# A helical minibinder against archaeal ribosomal protein uL13

The binder covered a patch of the archaeal large ribosomal subunit protein uL13 made up of strands, a loop and an adjoining helix, where nonpolar side chains lay among charged ones. All structures and changes in binding described here came from calculation, and none was measured.

Target sequence: MVIDAEGKILGRLASFVAKQLLEGKRIAIVNAEKAVITGNPKTILEKYQKRRSIEGKPKPTKGPVQPRAPDRIVWKTIRGMLPMKKAKGREALRRLRVFIGVPPELKKVEVFELPFEYTVENLRPKKQKKEVTVYWLAKSLGWRG

Starting binder, 66 residues: DRRRRDALVWLLERYLDELREAGEPASPEEAAARRTRMEAILEAISSLLGMDPEKVERIIRRKAAQ

Modelled complex:
């Protein structure tokens, strides 16, 4: 199942994907950078910056740079919704792949369209809500892509 | 690169899932939809590998039979 994250609310998208993974579905998420997080941009950024700080020290100079990429942000959000202490949760996560943009070869595979309730468009008629893309968040965290 | 490898692995595992599920009873509509998905997946794998789709399918089916 290929899922387009563009215009989808990250928390709702991640909850749906986690459920599908636990049911045994094999999922590819495309356009991860175009997923949306609702809320105040400053508050969202502060939350993610604090989370990275708490997770520990930077690795030594030979270690890999801490990932800030949009696909990693989405992946970690879904991982946080899986029972990682159990084998079924770990196996479910292995059925997930997350991509920035759309790999050309996946363009021919049928895309599963999430219901309107998963979209940011569902929220706009009722309130002026602030939102950011995962792209904006990744760039704000230091991603150079 | 890692992105291309991840796309290939996902497509291969998806094709194998469809082969396994094809052994289940299905309506004519479900069977046709499965064939269409499998053809699209196979074409995507063949494009990534630079191989003929028929050769790729033979290799996948041979390994699945083992």
């Amino acid at each position: 199942m290929v899922i387009d994250a563009e215009g989808k609310i990250l928390g709702r998208l991640a909850s749906f994907v986690a459920k599908q993974l636990l049911e045994g579905k094999r999922i590819a998420i495309v356009n991860a950078e175009k997923a949306v997080i609702t809320g105040n941009p400053k508050t969202i950024l502060e939350k993610y910056q604090k989370r990275r700080s708490i997770e520990g020290k930077p690795k030594p100079t030979k270690g890999p740079v801490q990932p800030r990429a949009p696909d990693r942000i989405v992946w970690k959000t879904i991982r946080g919704m899986l029972p990682m202490k159990k084998a079924k949760g770990r196996e479910a996560l292995r059925r997930l792949r997350v991509f920035i943009g759309v790999p050309p070869e996946l363009k021919k595979v049928e895309v599963f369209e999430l219901p309107f309730e998963y979209t940011v468009e569902n929220l706009r008629p009722k309130k002026q809500k602030k939102e950011v893309t995962v792209y904006w968040l990744a760039k704000s965290l230091g991603w150079r892509g | 690169d890692r992105r291309r490898r991840d796309a290939l692995v996902w497509l291969l595992e998806r094709y194998l899932d469809e082969l396994r599920e094809a052994g289940e009873p299905a309506s004519p509509e479900e069977a046709a939809a499965r064939r269409t998905r499998m053809e699209a997946i196979l074409e995507a794998i063949s494009s990534l590998l630079g191989m003929d789709p028929e050769k790729v399918e033979r290799i996948i089916r041979r390994k699945a039979a083992q």

Binder helix 1 ran across the target's F99, R97 and R26, with its W10 set among strand residues and L106. Helix 2 met the target's E105 and K108. Each variant was compared with its parent, the best design up to that point. Mutations always refer to the binder.

## Helix 1 and its neighbors at the interface

A7→R lowered predicted affinity. The alanine had rested against the target's F99, and a long, charged arginine may have been hard to accommodate there, although the variant could not be placed reliably on the target.

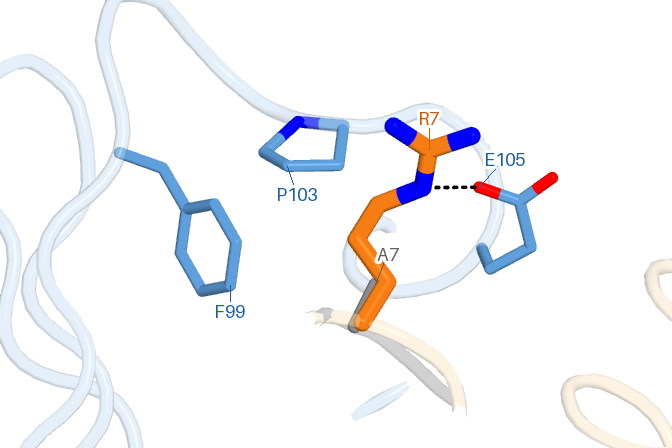
A7→R near target F99, P103 and E105, with the old side chain in gray, the new one in orange and target residues in blue. Here and below, any dashes link polar atoms that lie close in one sampled model; some don't hold up in repeat predictions, and the text doesn't count them.

W10→F left computed binding about the same. Tryptophan had touched the target's M1, V2, R26, I27, A28, R97, L106 and V109, and hydrogen-bonded to the I27 backbone. Phenylalanine lost that bond and the M1 and V109 contacts but kept the rest, suggesting that an aromatic ring supplied most of what the site needed.

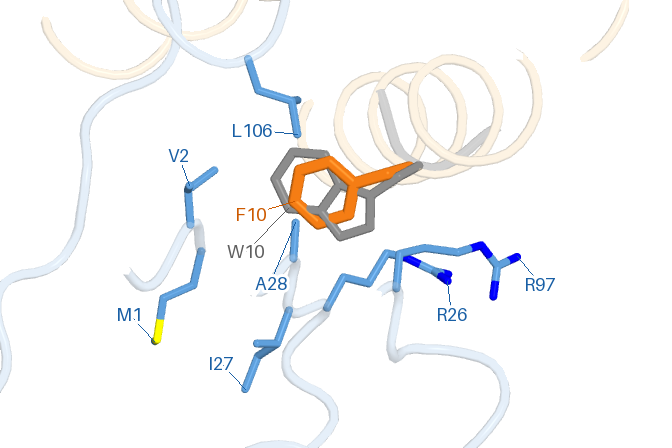
W10→F among target V2, R26, I27, A28 and L106.

With L11→E + A44→E + L48→R, predicted affinity fell sharply. Binder L11 had contacted the target's L106, while A44 and L48 had lain against its E105. Charging these nonpolar positions plausibly disrupted packing, but no dependable model of the complex emerged, and no single mutation could be blamed.

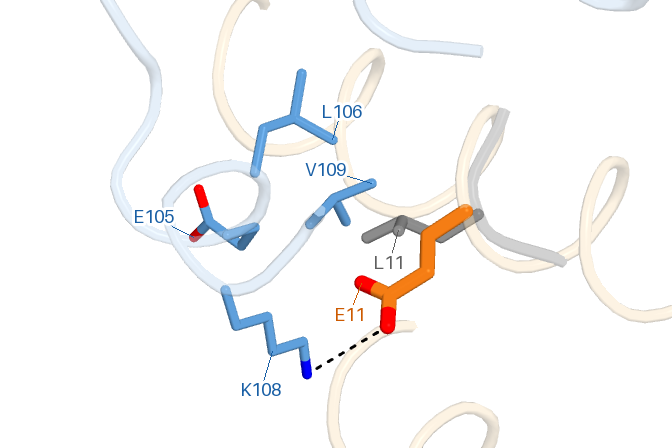
L11→E near target E105, L106, K108 and V109.

A7→F + W10→I + E13→D was disfavored by the calculation. It added bulk beside the target's F99, removed the aromatic ring at position 10 and shortened the acid paired with target R26. The binding geometry was uncertain, leaving the cause open.

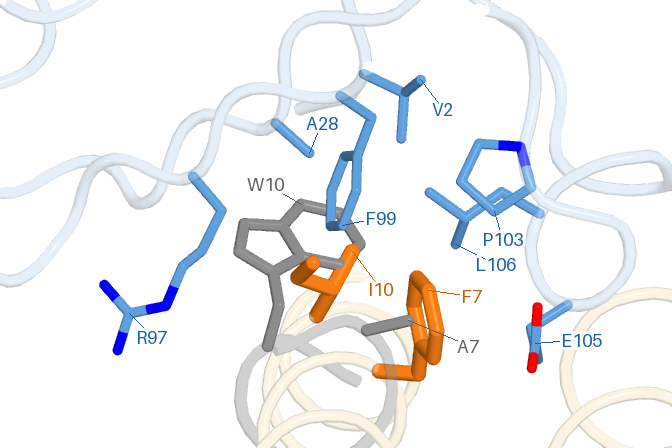
W10→I and A7→F near target V2, A28, F99 and L106.

D6→E made little difference to predicted affinity. The longer acid still lay against the target's R97 and F99, though binder W10 lost touch with target V109.

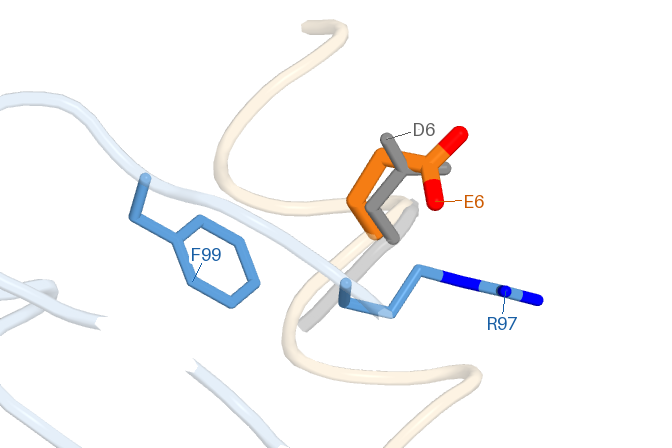
D6→E beside target R97 and F99.

E13→D alone also left computed binding essentially unchanged. Aspartate preserved the salt bridge to target R26, so this shortening was unlikely by itself to explain the earlier triple variant's decline.

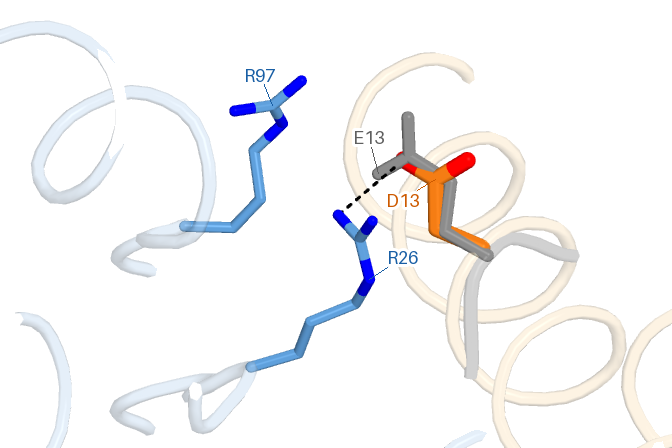
E13→D near target R26 and R97.

## The target's F99 and R26 regions

R3→Q increased predicted affinity and was carried forward. Arginine had contacted only the target's F99. Glutamine kept that contact, reached I100 and hydrogen-bonded to its backbone, a natural partner for an amide. Binder E13 also gained a salt bridge to target R97, so the benefit may not have been purely local.

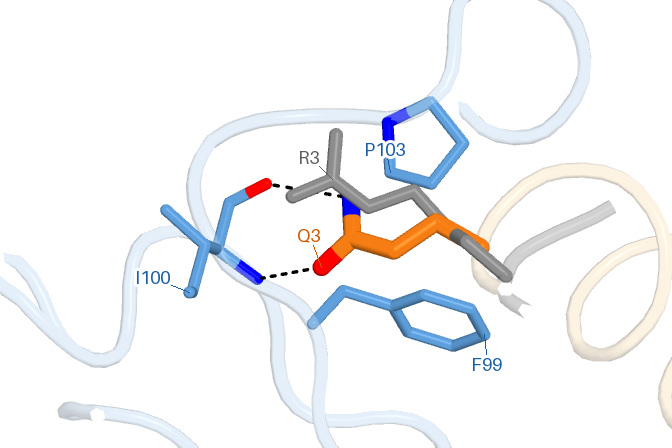
R3→Q beside target F99, I100 and P103.

Computed binding went down with Q3→Y. Tyrosine retained the target F99 and I100 contacts, including the backbone hydrogen bond, and added one with P103. The contacts therefore did not explain the loss.

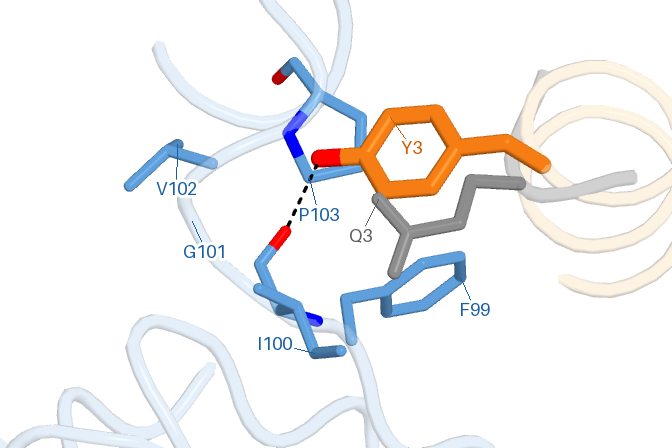
Q3→Y along the target segment from F99 to P103.

E13→G was favored by the calculation and joined Q3 in the parent. The salt bridges to target R26 and R97 disappeared, and the binder's backbone hydrogen-bonded to R26 instead. Removing the side chain may have let that arginine approach the helix, where binder D17 still offered a negative charge.

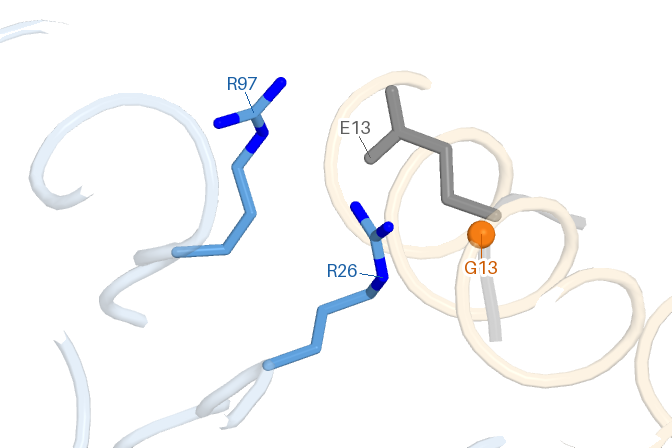
E13→G near target R26 and R97.

R2→Y + Q3→Y + R37→Y caused a large decrease in predicted affinity. In the parent, binder R2 formed a salt bridge with target D71, which tyrosine could not replace, while R37 had no consistent target partner. Y3 had already been disfavored alone, but without a reliable placement the damage could not be apportioned.

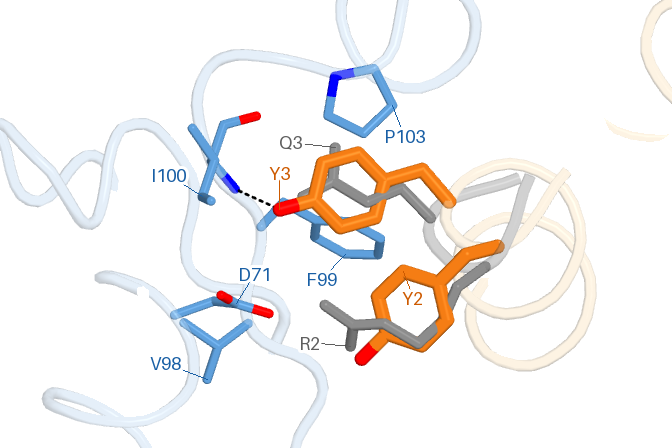
Q3→Y and R2→Y near target D71, F99, I100 and P103.

Predicted affinity hardly moved with A7→S. Serine stayed against the target's F99 and added a hydrogen bond to E105. A small side chain seemed to fit, with the new bond perhaps only repaying the cost of taking polar groups out of water.

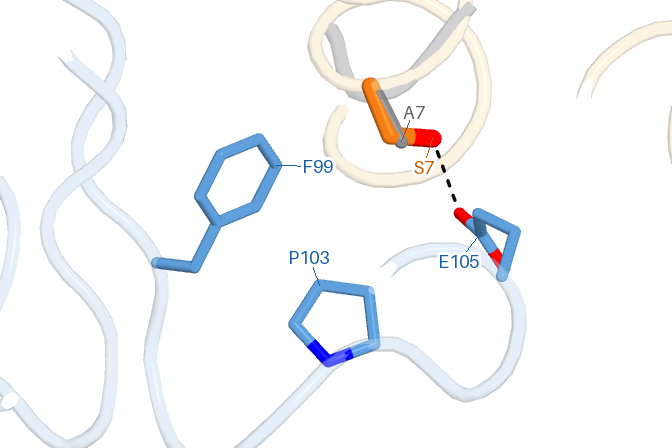
A7→S near target F99, P103 and E105.

## The E105 edge and the strand surface

R4→E + E43→K + L48→F decreased predicted affinity. Binder E4 put a negative charge near target E105, and K43 lost the salt bridge that glutamate had made with target K108. F48 kept leucine's contact with E105. The charge reversals were plausible causes, though neither was tested alone.

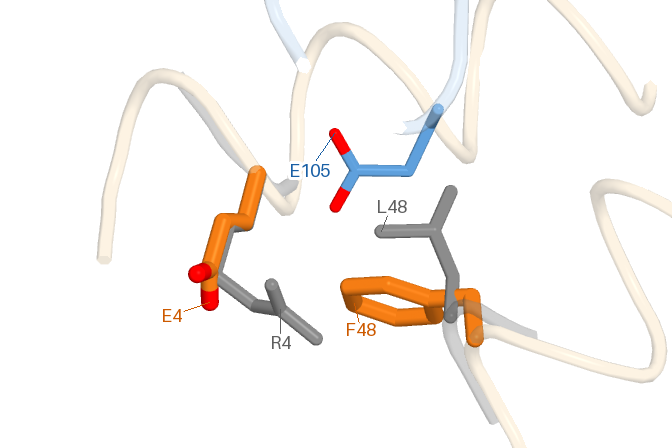
L48→F and R4→E around target E105.

W10→F, now in the parent carrying Q3 and G13, again left computed binding about level. The ring held the target's V2, R26, I27, A28 and L106, while giving up M1, R97, V109 and the I27 hydrogen bond. The shared nonpolar contacts appeared to matter most.

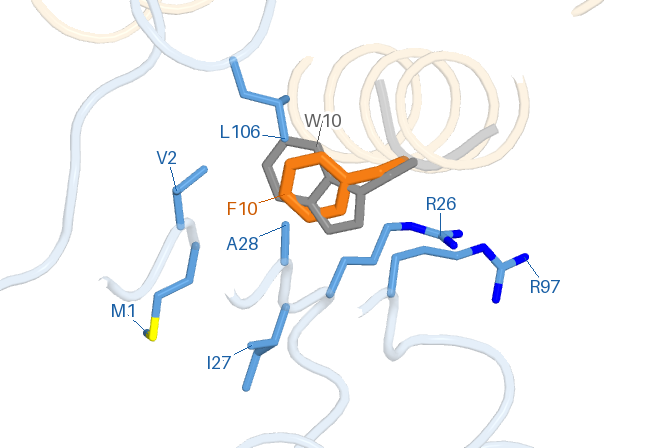
W10→F near target M1, V2, I27, A28, R97 and L106.

Predicted affinity was far lower for D17→G + S47→N + L48→E. Glycine abolished the salt bridge from binder D17 to target R26, and E48 placed an acid against the acidic target E105. Position 47 merely shifted from grazing E105 to grazing K108. Lost attraction and new repulsion may both have contributed.

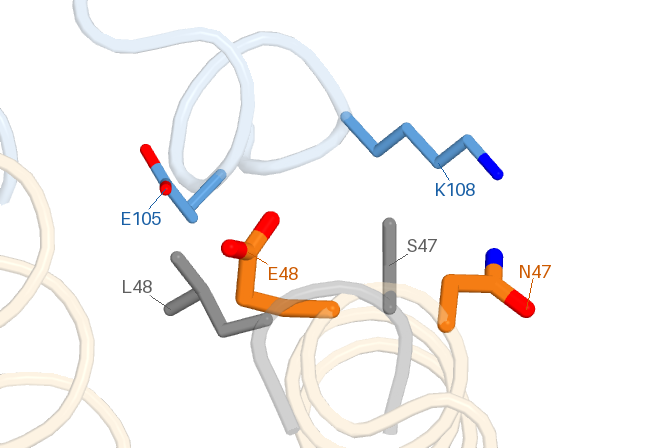
L48→E and S47→N near target E105 and K108.

The calculation disfavored R4→E + G13→S + L48→D. Both new acids sat near the target's E105, while S13 touched target R26 without glycine's backbone hydrogen bond. Repulsion was again a likely factor, but it could not be separated from the change at position 13.

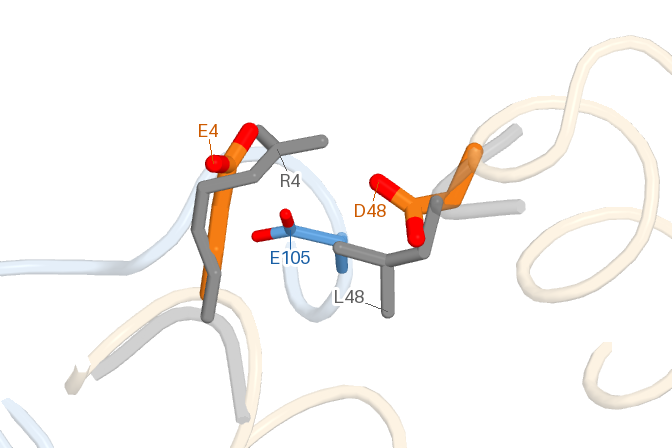
L48→D and R4→E around target E105.

Computed binding went up with R14→S + A33→R + A44→G, and all three mutations entered the parent. Binder R14 had lain against target R26, whereas serine only brushed it, possibly easing repulsion between the arginines. G44 retained little of alanine's contact with target E105, and binder A40 newly reached target K108 and V109, suggesting that helix 2 had settled differently. Position 33 had no persistent target contact before or after. The gain could be assigned only to the combination.

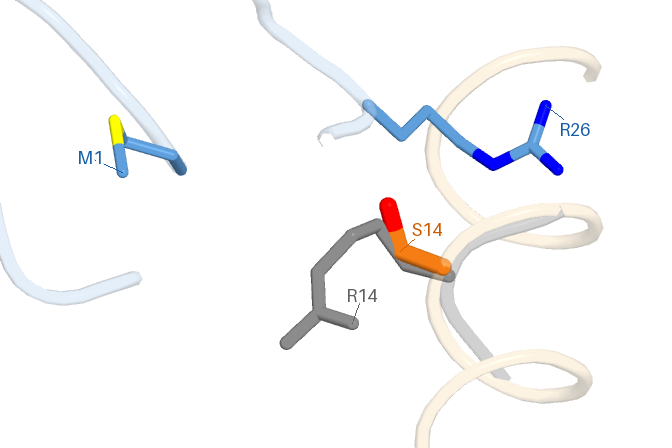
R14→S near target M1 and R26.

A7→S + W10→F + E18→D produced no appreciable change in predicted affinity. Binder S7 again hydrogen-bonded to target E105, F10 kept the central nonpolar contacts, and position 18 remained without a regular target partner. Binder Q3 lost its hydrogen bond to target I100 while gaining contact with P103, so that bond did not appear indispensable.

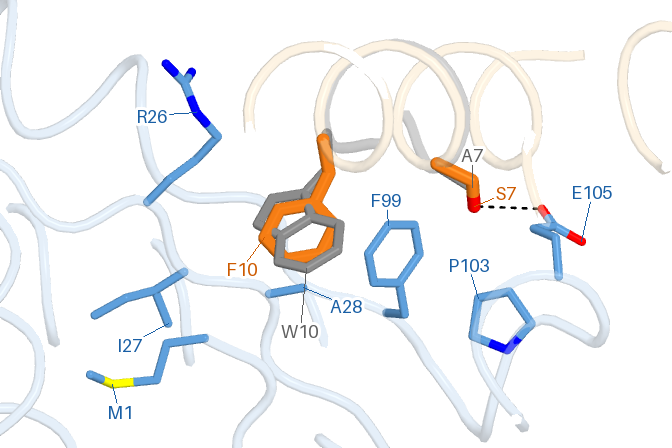
W10→F and A7→S near target I27, A28, F99 and E105.

D17→N lowered computed binding. Asparagine, similar in size but uncharged, made only a glancing contact with target R26 in place of the salt bridge, and the backbone hydrogen bond from binder G13 also vanished. The aspartate's charge probably held R26 in position for both interactions.

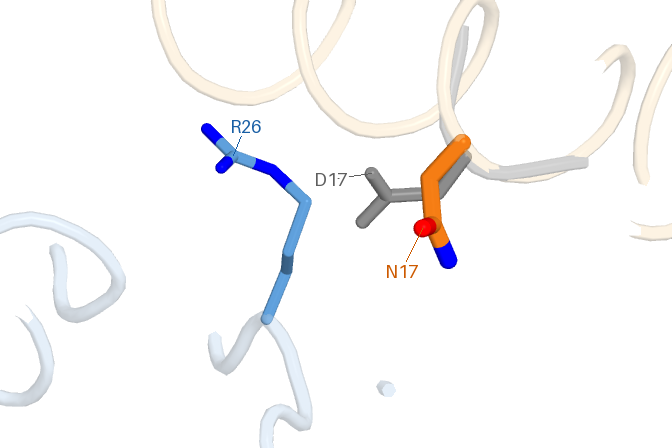
D17→N beside target R26.

Predicted affinity dropped steeply with R4→F + D6→S + L11→F. Binder F4 lost arginine's marginal contact with target E105, and S6 lacked the salt bridge that D6 made to target R97 in this parent. F11 extended beyond the target's L106 to E105 and V109, while binder A40 lost its contacts with target K108 and V109. Crowding by the larger ring and the missing charge were both possible explanations.

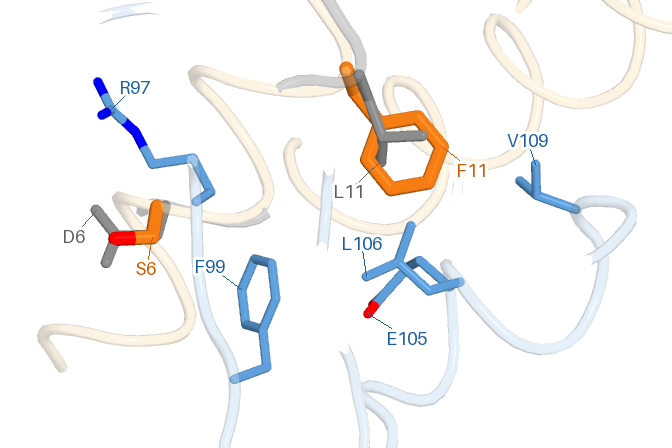
L11→F and D6→S near target R97, F99, L106 and V109.

## The resulting complex

The best design overall carried R3→Q + E13→G + R14→S + A33→R + A44→G. Its predicted affinity was much higher than that of the starting binder, and its interface was modelled with confidence.

Final binder: DRQRRDALVWLLGSYLDELREAGEPASPEEAARRRTRMEAILEGISSLLGMDPEKVERIIRRKAAQ

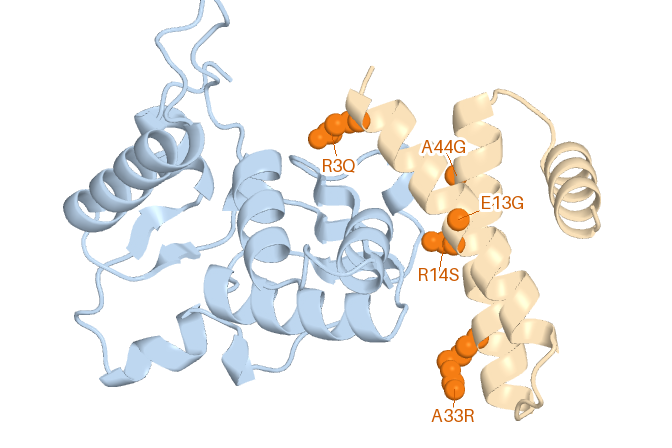
The final complex, with the target in pale blue, the binder in pale orange and side chains that differ from the start as orange spheres.

## What the target wants from a binder

The predictions favored an aromatic residue, tryptophan or phenylalanine, at binder position 10, set against the target's V2, I27, A28 and L106. Beside target F99, they favored glutamine over arginine or tyrosine at position 3, and a small residue, alanine or serine, at position 7. Leucine at position 11 covered target L106, and both replacements tried there belonged to strongly disfavored combinations.

At target R26, the calculations preferred aspartate at binder position 17 and glycine at position 13. Serine at 14 and glycine at 44 were supported only as part of a combination. The best model also paired binder R2 with target D71, D6 with R97 and E43 with K108, although none of these charges was removed in isolation. Binder A40 lay against target K108 and V109, and L48 against E105.

The predictions argued against neutralizing binder D17, putting large side chains at position 7 and, on the evidence of combined mutations, placing acids at positions 4 or 48 next to target E105. Additional contacts or hydrogen bonds did not reliably raise predicted affinity.